# Fitting a nanobody to putidaredoxin

The surface our nanobody covers on putidaredoxin is a short helical stretch, where acidic side chains surround a methionine and neighboring leucines, together with nearby loops and the tryptophan that ends the chain.

Target: MSSIQINVTDRDGVRTEGVEWKDFESLMECLTRNKFPILATCGGNASCSTCHSYLDQKTFVKTGGTNEEEEDLLEMLDDTRHDNSRLTCQVEWSEDLDGAEIEIAPEW

Starting binder: EVQLLESGGGLVQPGGSLRLSCAASGFPFSRKYMSWVRQAPGKGPEWVSGISNSGSKTYYARSVKGRFTISRDNSKNTLYLQMNSLRAEDTAVYYCARALPILSSYGTSVAIKYRGQGTLVTVSS

Every structure and binding outcome here is a prediction, with no experiment behind it. Residues are numbered sequentially, without an antibody scheme, and each mutant is compared with the reference, the best design so far.

At the start, the binder's Tyr33 in CDR1 and Tyr59 in CDR2 rest on target Met76, while its Lys57 pairs with target Glu75. CDR3 reaches across the target's Ser47, Leu73, Met76 and Trp108.

1. The binder carrying phenylalanine in place of Leu100, in CDR3, is predicted to underperform the reference. Leucine lies against target Trp108, whereas the mutant cannot be placed reliably. The rigid ring may be too bulky here.

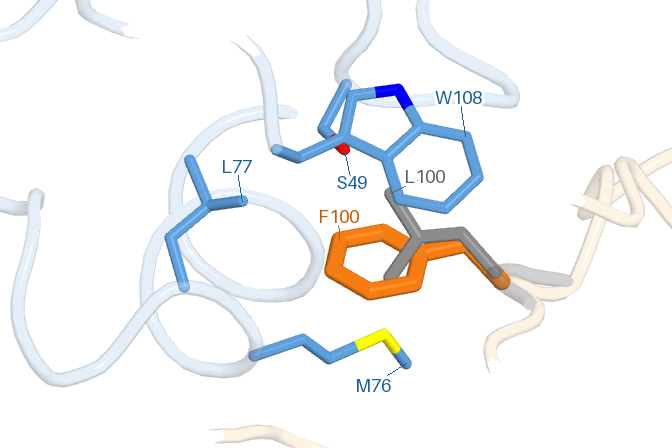
Phenylalanine (orange) in place of Leu100 (gray), with target Ser49, Met76, Leu77 and Trp108 (blue). Here and below, any dashes link polar atoms that lie close in one sampled model; some don't hold up in repeat predictions, and the text doesn't count them.

2. With isoleucine in place of Lys113, in CDR3, predicted affinity diminishes. Lysine forms a salt bridge with target Glu107, rests on target Trp108 and hydrogen-bonds to its backbone. Isoleucine can supply neither polar interaction, which may be why no convincing pose emerges.

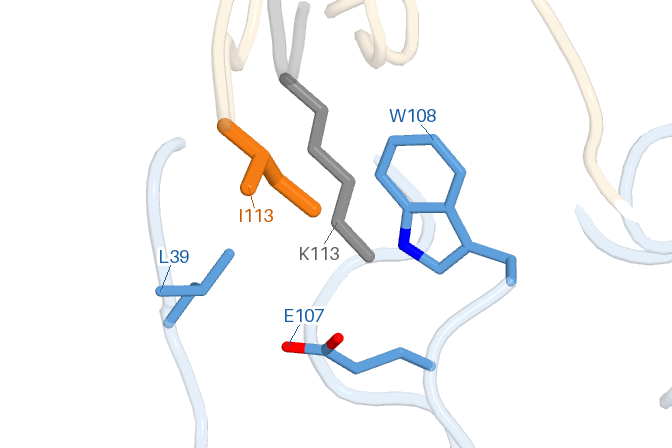
Isoleucine in place of Lys113, with target Leu39, Glu107 and Trp108.

3. Introduced into CDR3, valine in place of Arg98 is a setback for modelled binding. Arginine also lies on target Trp108 and donates a hydrogen bond to its backbone. Valine is probably too short and nonpolar to stand in, and the mutant's position is uncertain.

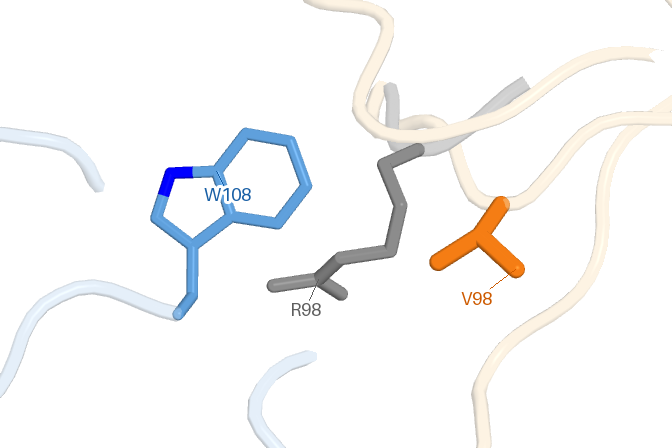
Valine in place of Arg98, with target Trp108.

4. Predicted binding with tyrosine in place of Leu103 improves. This CDR3 residue keeps its packing on target Ser47 and Leu73 and its main-chain pairing with that serine, to which its backbone adds a further hydrogen bond. A broad ring may seat the loop better. This mutant becomes the reference.

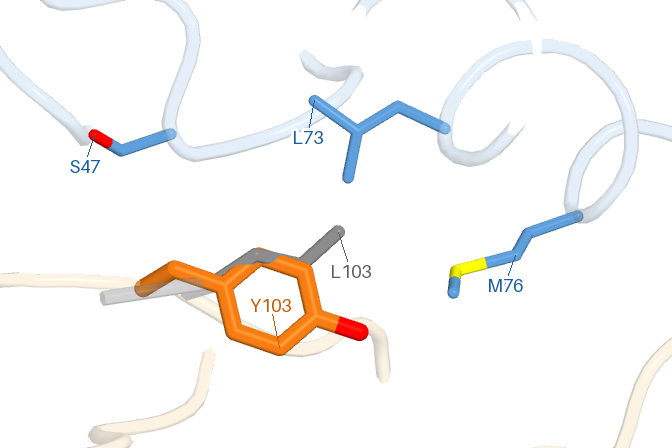
Tyrosine in place of Leu103, with target Ser47, Leu73 and Met76.

5. The mutant with valine in place of Lys113 falls far below the reference in predicted binding. Lysine's packing and hydrogen bond at target Trp108 give way to an unresolved pose. As with isoleucine, a branched hydrocarbon seems a poor substitute for a long chain tipped with an amine.

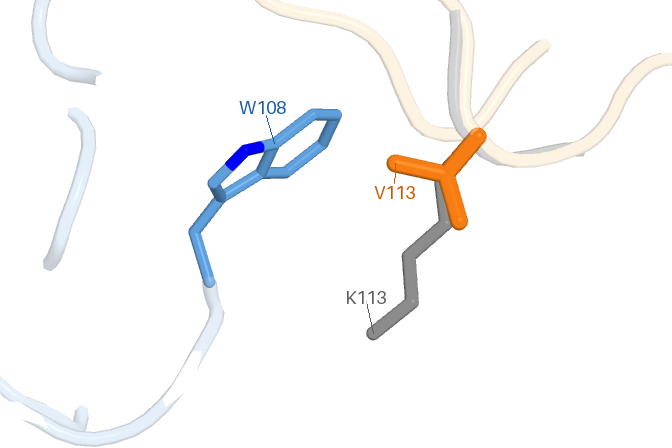
Valine in place of Lys113, laid onto the reference pose, with target Trp108.

6. For threonine in place of Ile102, in CDR3, computed affinity drops. Isoleucine touches target Thr41 and Cys48; threonine meets target Cys42 instead. Binder Tyr59 picks up target Asp72, but apparently that does not repay the lost hydrophobic contact.

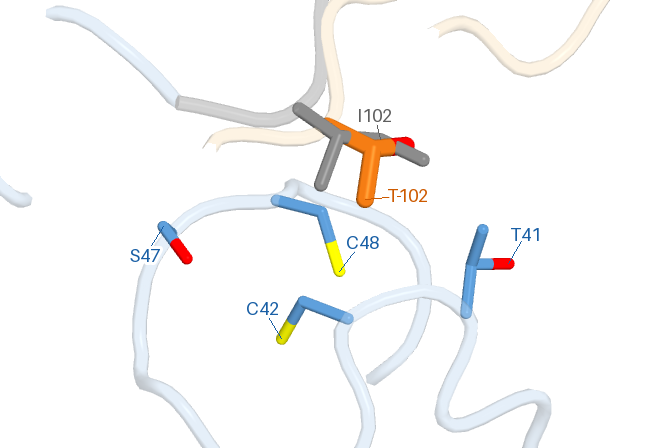
Threonine in place of Ile102, with target Thr41, Cys42, Ser47 and Cys48.

7. Lysine in place of Arg98 is a roughly neutral change for predicted binding. It stays against target Trp108 and trades the hydrogen bond there for a salt bridge with target Asp78, while binder Tyr59 gains target Asp72. Either long, positive side chain seems to serve. The reference keeps arginine.

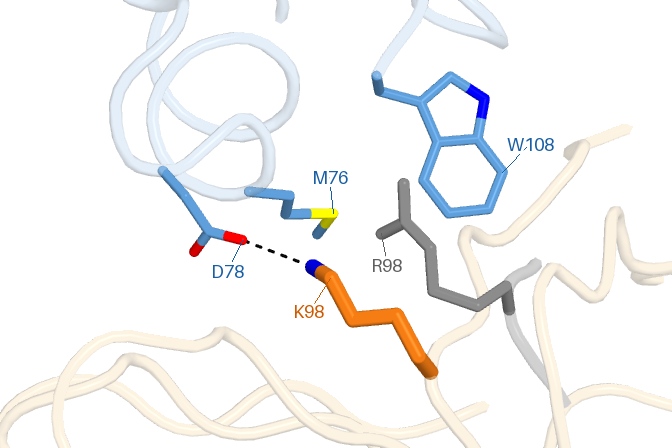
Lysine in place of Arg98, with target Met76, Asp78 and Trp108.

8. Modelled binding with phenylalanine in place of Leu100, now alongside binder Tyr103, worsens. The ring reaches target Met76 and Leu77 as well as Trp108, which leucine already touches. Those contacts alone do not explain the decline, though the extra bulk may strain the fit.

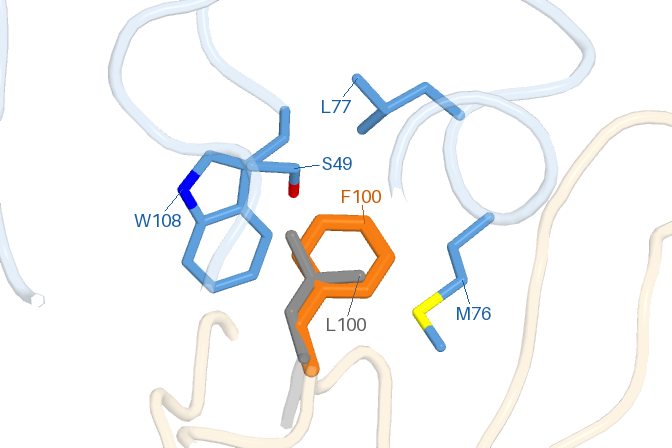
Phenylalanine in place of Leu100, with target Ser49, Met76, Leu77 and Trp108.

9. Carrying valine in place of Leu100, the binder is expected to bind less well than the reference. Both side chains touch target Trp108, so no lost partner accounts for this. Valine, being shorter, perhaps fills the space less completely.

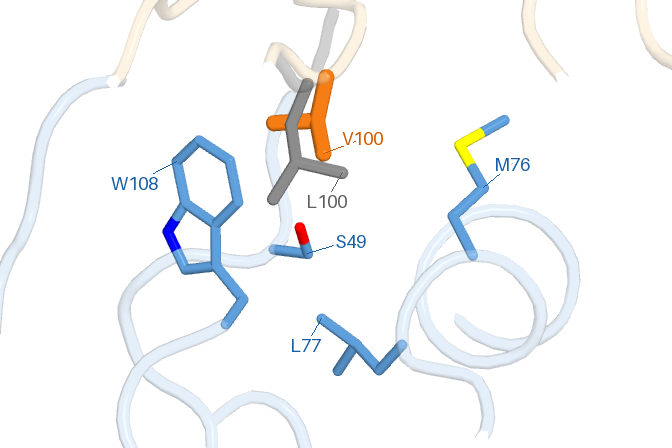
Valine in place of Leu100, with target Ser49, Met76, Leu77 and Trp108.

10. With phenylalanine in place of Tyr103, predicted affinity is essentially retained. The main-chain pairing with target Ser47 survives, though the additional hydrogen bond goes. The ring stays on target Leu73 and exchanges packing on Ser47 for Met76. The hydroxyl therefore looks dispensable, but tyrosine remains in the reference.

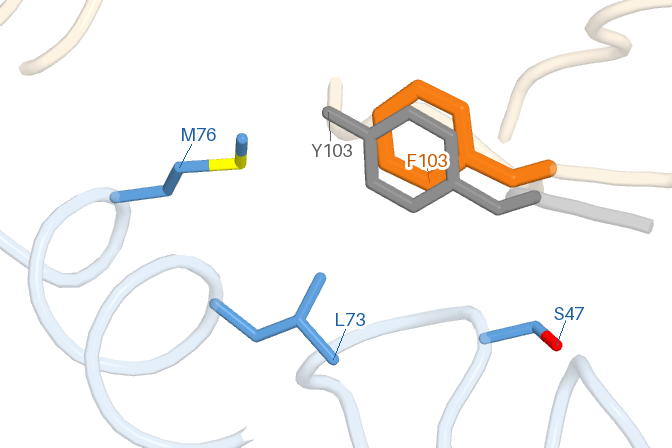
Phenylalanine in place of Tyr103, with target Ser47, Leu73 and Met76.

11. Placed in CDR3, isoleucine in place of Ala99 is a severe setback for computed binding. Alanine only grazes target Trp108, yet the mutant has no dependable pose. A small residue may be needed here to let the loop position its neighbors.

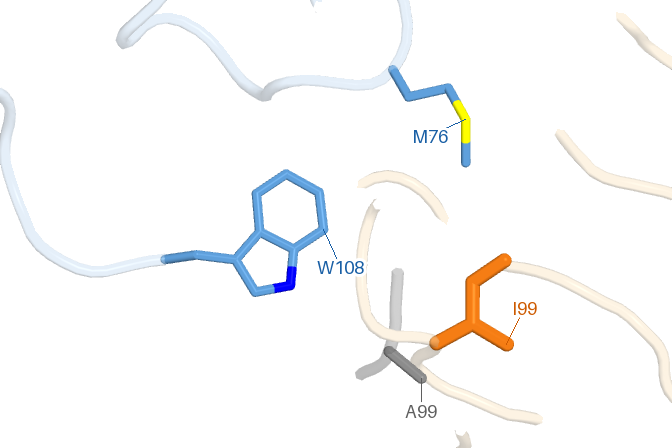
Isoleucine in place of Ala99, with target Met76 and Trp108.

12. Predicted binding with lysine in place of Ala111, in CDR3, improves. Alanine brushes target Trp108, and lysine only skims target Leu39 and Thr50. The benefit may be indirect, since binder Tyr59 gains contact with target Asp72, and binder Leu100 with target Leu77. Positive charge may also suit this acidic protein. We carry this mutation forward.

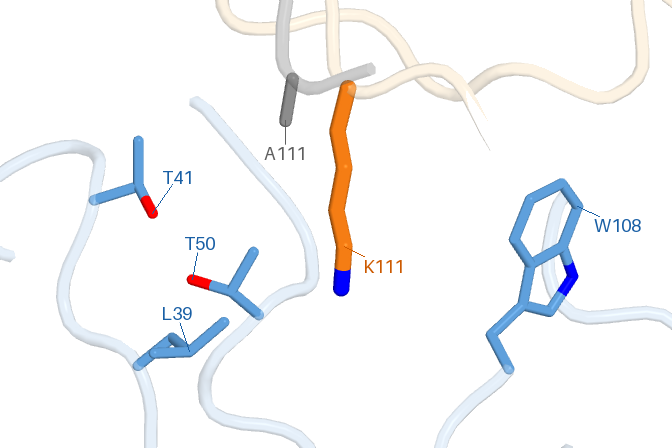
Lysine in place of Ala111, with target Leu39, Thr41, Thr50 and Trp108.

13. The binder with asparagine in place of Arg98 trails the reference in modelled binding. Arginine now forms a salt bridge with target Asp78; neutral asparagine keeps only the packing on target Trp108. Binder Lys111 moves against that tryptophan, but binder Lys113 loses its hydrogen bond there, and binder Leu100 leaves target Leu77. Again, reach and charge appear to matter.

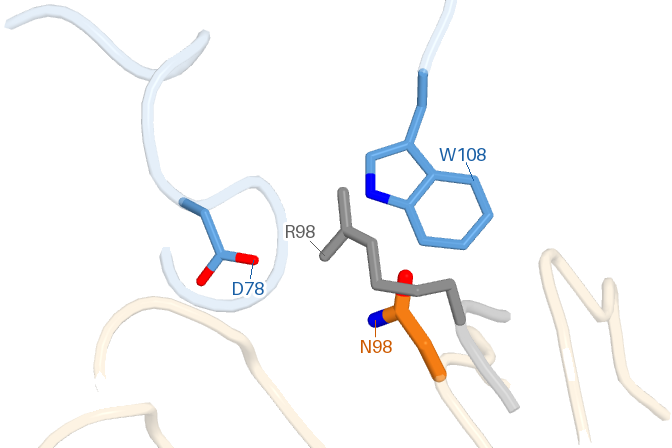
Asparagine in place of Arg98, with target Asp78 and Trp108.

14. For phenylalanine in place of Leu100, with binder Lys111 now present, predicted affinity falls sharply. Leucine by now touches target Met76, Leu77 and Trp108, and the mutant finds no trustworthy placement. A site that leucine already fills presumably has little room for a ring.

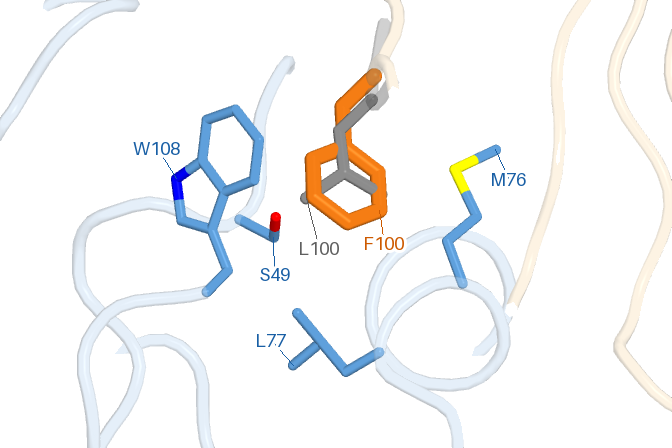
Phenylalanine in place of Leu100, with target Ser49, Met76, Leu77 and Trp108.

15. Alanine in place of Ile102 is a step back for computed binding. Packing on target Thr41 and Cys48 dwindles to glancing contact with Ser47 and Cys48, and binder Leu100 loses target Leu77. Together with threonine, this suggests a need for hydrophobic bulk.

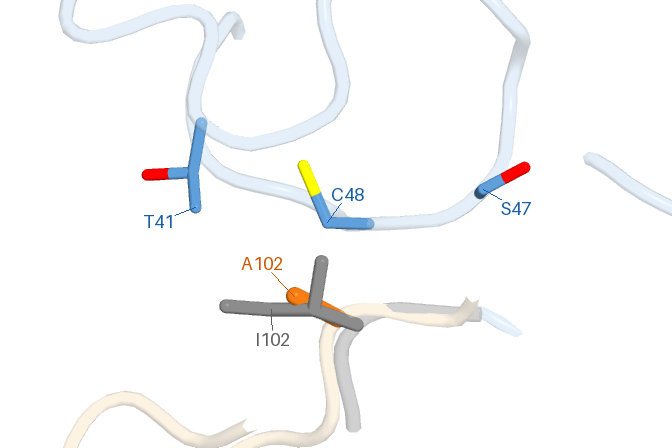
Alanine in place of Ile102, with target Thr41, Ser47 and Cys48.

16. Expected binding with asparagine in place of Tyr103 weakens. The main-chain hydrogen bond and packing at target Ser47 remain, but contact with target Leu73 disappears. Leucine, tyrosine and phenylalanine all reach that residue, so its loss is the likely cost.

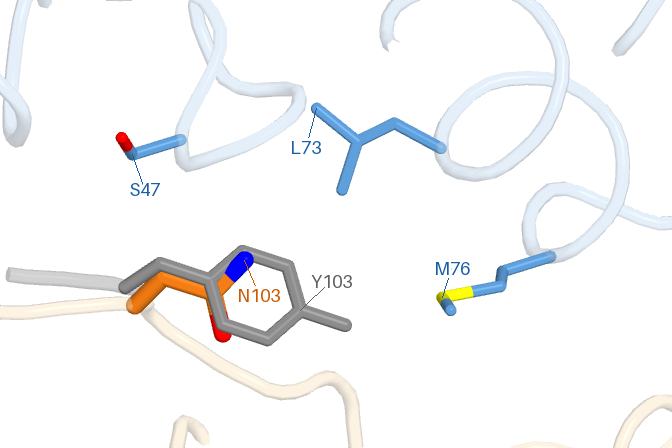
Asparagine in place of Tyr103, with target Ser47, Leu73 and Met76.

17. The mutant carrying alanine in place of Tyr59, in CDR2, is predicted to underperform the reference. Tyrosine lies across target Asp72 and Met76 and hydrogen-bonds to target Glu75, while alanine scarcely reaches the methionine. Binder Leu100 and Ile102 also lose target Leu77 and Cys48, respectively. A ring with a polar tip seems well matched to this partly oily, partly acidic helix.

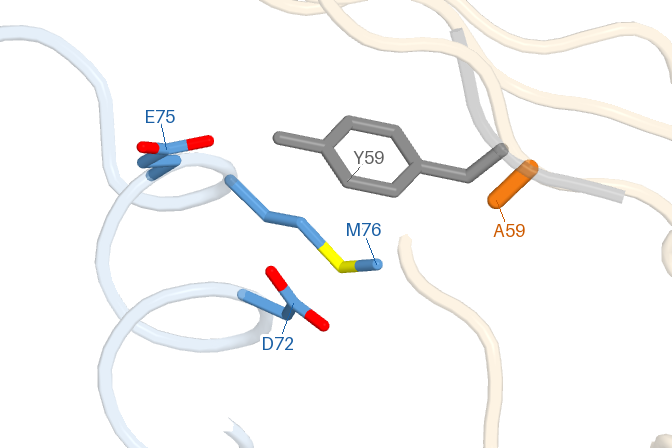
Alanine in place of Tyr59, with target Asp72, Glu75 and Met76.

18. With leucine in place of Ser52, in CDR2, predicted affinity rises. Serine has no lasting contact with the target, whereas leucine rests against target Glu75, plausibly along the hydrocarbon part of its side chain. Binder Lys57 also gains a salt bridge with target Asp72. This mutant becomes the reference.

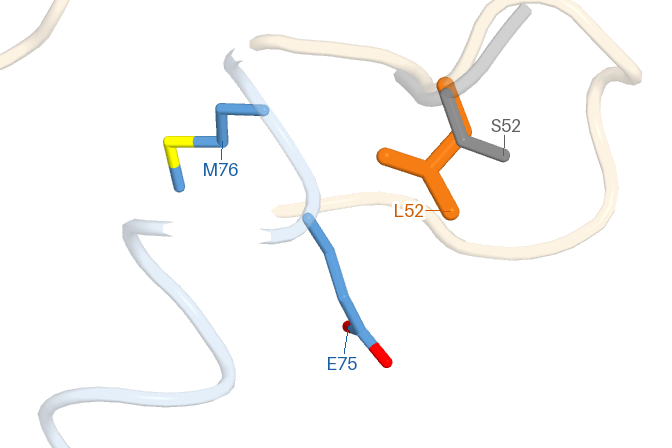
Leucine in place of Ser52, with target Glu75 and Met76.

19. Introduced into this binder, asparagine in place of Leu100 is a major setback for modelled binding. It keeps leucine's contact with target Trp108 but lets go of target Met76 and Leu77. The two side chains are similar in size, so the likely problem is a polar amide among hydrophobic neighbors.

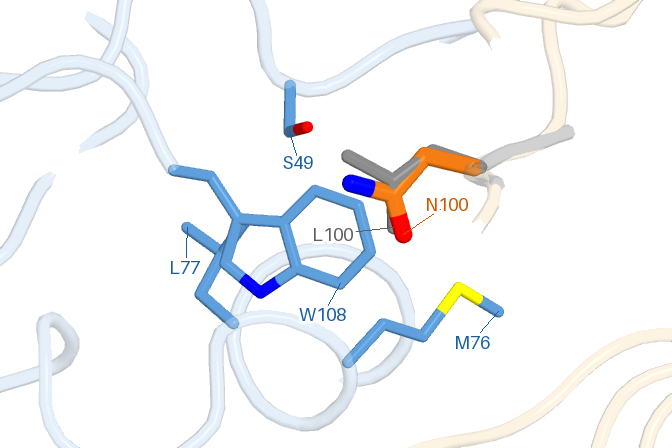
Asparagine in place of Leu100, with target Ser49, Met76, Leu77 and Trp108.

The best design of the series has leucine in place of Ser52, tyrosine in place of Leu103 and lysine in place of Ala111. Its predicted binding is far better than that of the starting binder, and its interface is modelled with moderate confidence.

Final binder: EVQLLESGGGLVQPGGSLRLSCAASGFPFSRKYMSWVRQAPGKGPEWVSGILNSGSKTYYARSVKGRFTISRDNSKNTLYLQMNSLRAEDTAVYYCARALPIYSSYGTSVKIKYRGQGTLVTVSS

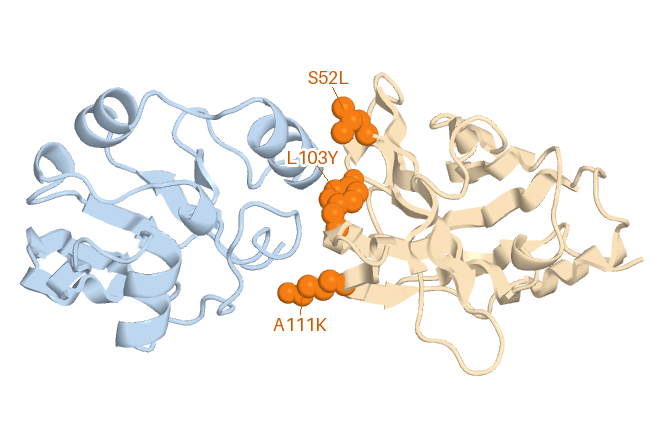
The final complex, with the target pale blue, the binder pale orange and side chains that differ from the start as orange spheres.

So what does this target want? Along its helix, the predictions favor hydrophobic cover edged with polar partners. The binder's Tyr33, Tyr59, Leu100 and Pro101 gather around target Met76, its Leu52 rests on target Glu75, and its Lys57 pairs with target Asp72 and Glu75. Binder position 103 does best with an aromatic ring against target Leu73.

Around target Trp108, they favor long, positive side chains on the binder: arginine or lysine at 98, within reach of target Asp78, and lysine at 113. Lysine is also preferred at 111, despite little direct contact, and isoleucine at 102, although its earlier contacts are not evident in the final model.

The predictions argue against removing the binder's charge at 98 or 113, putting small or small polar residues at 59, 102 or 103, and crowding position 99. At binder position 100, they favor leucine over the larger, smaller and more polar alternatives tried.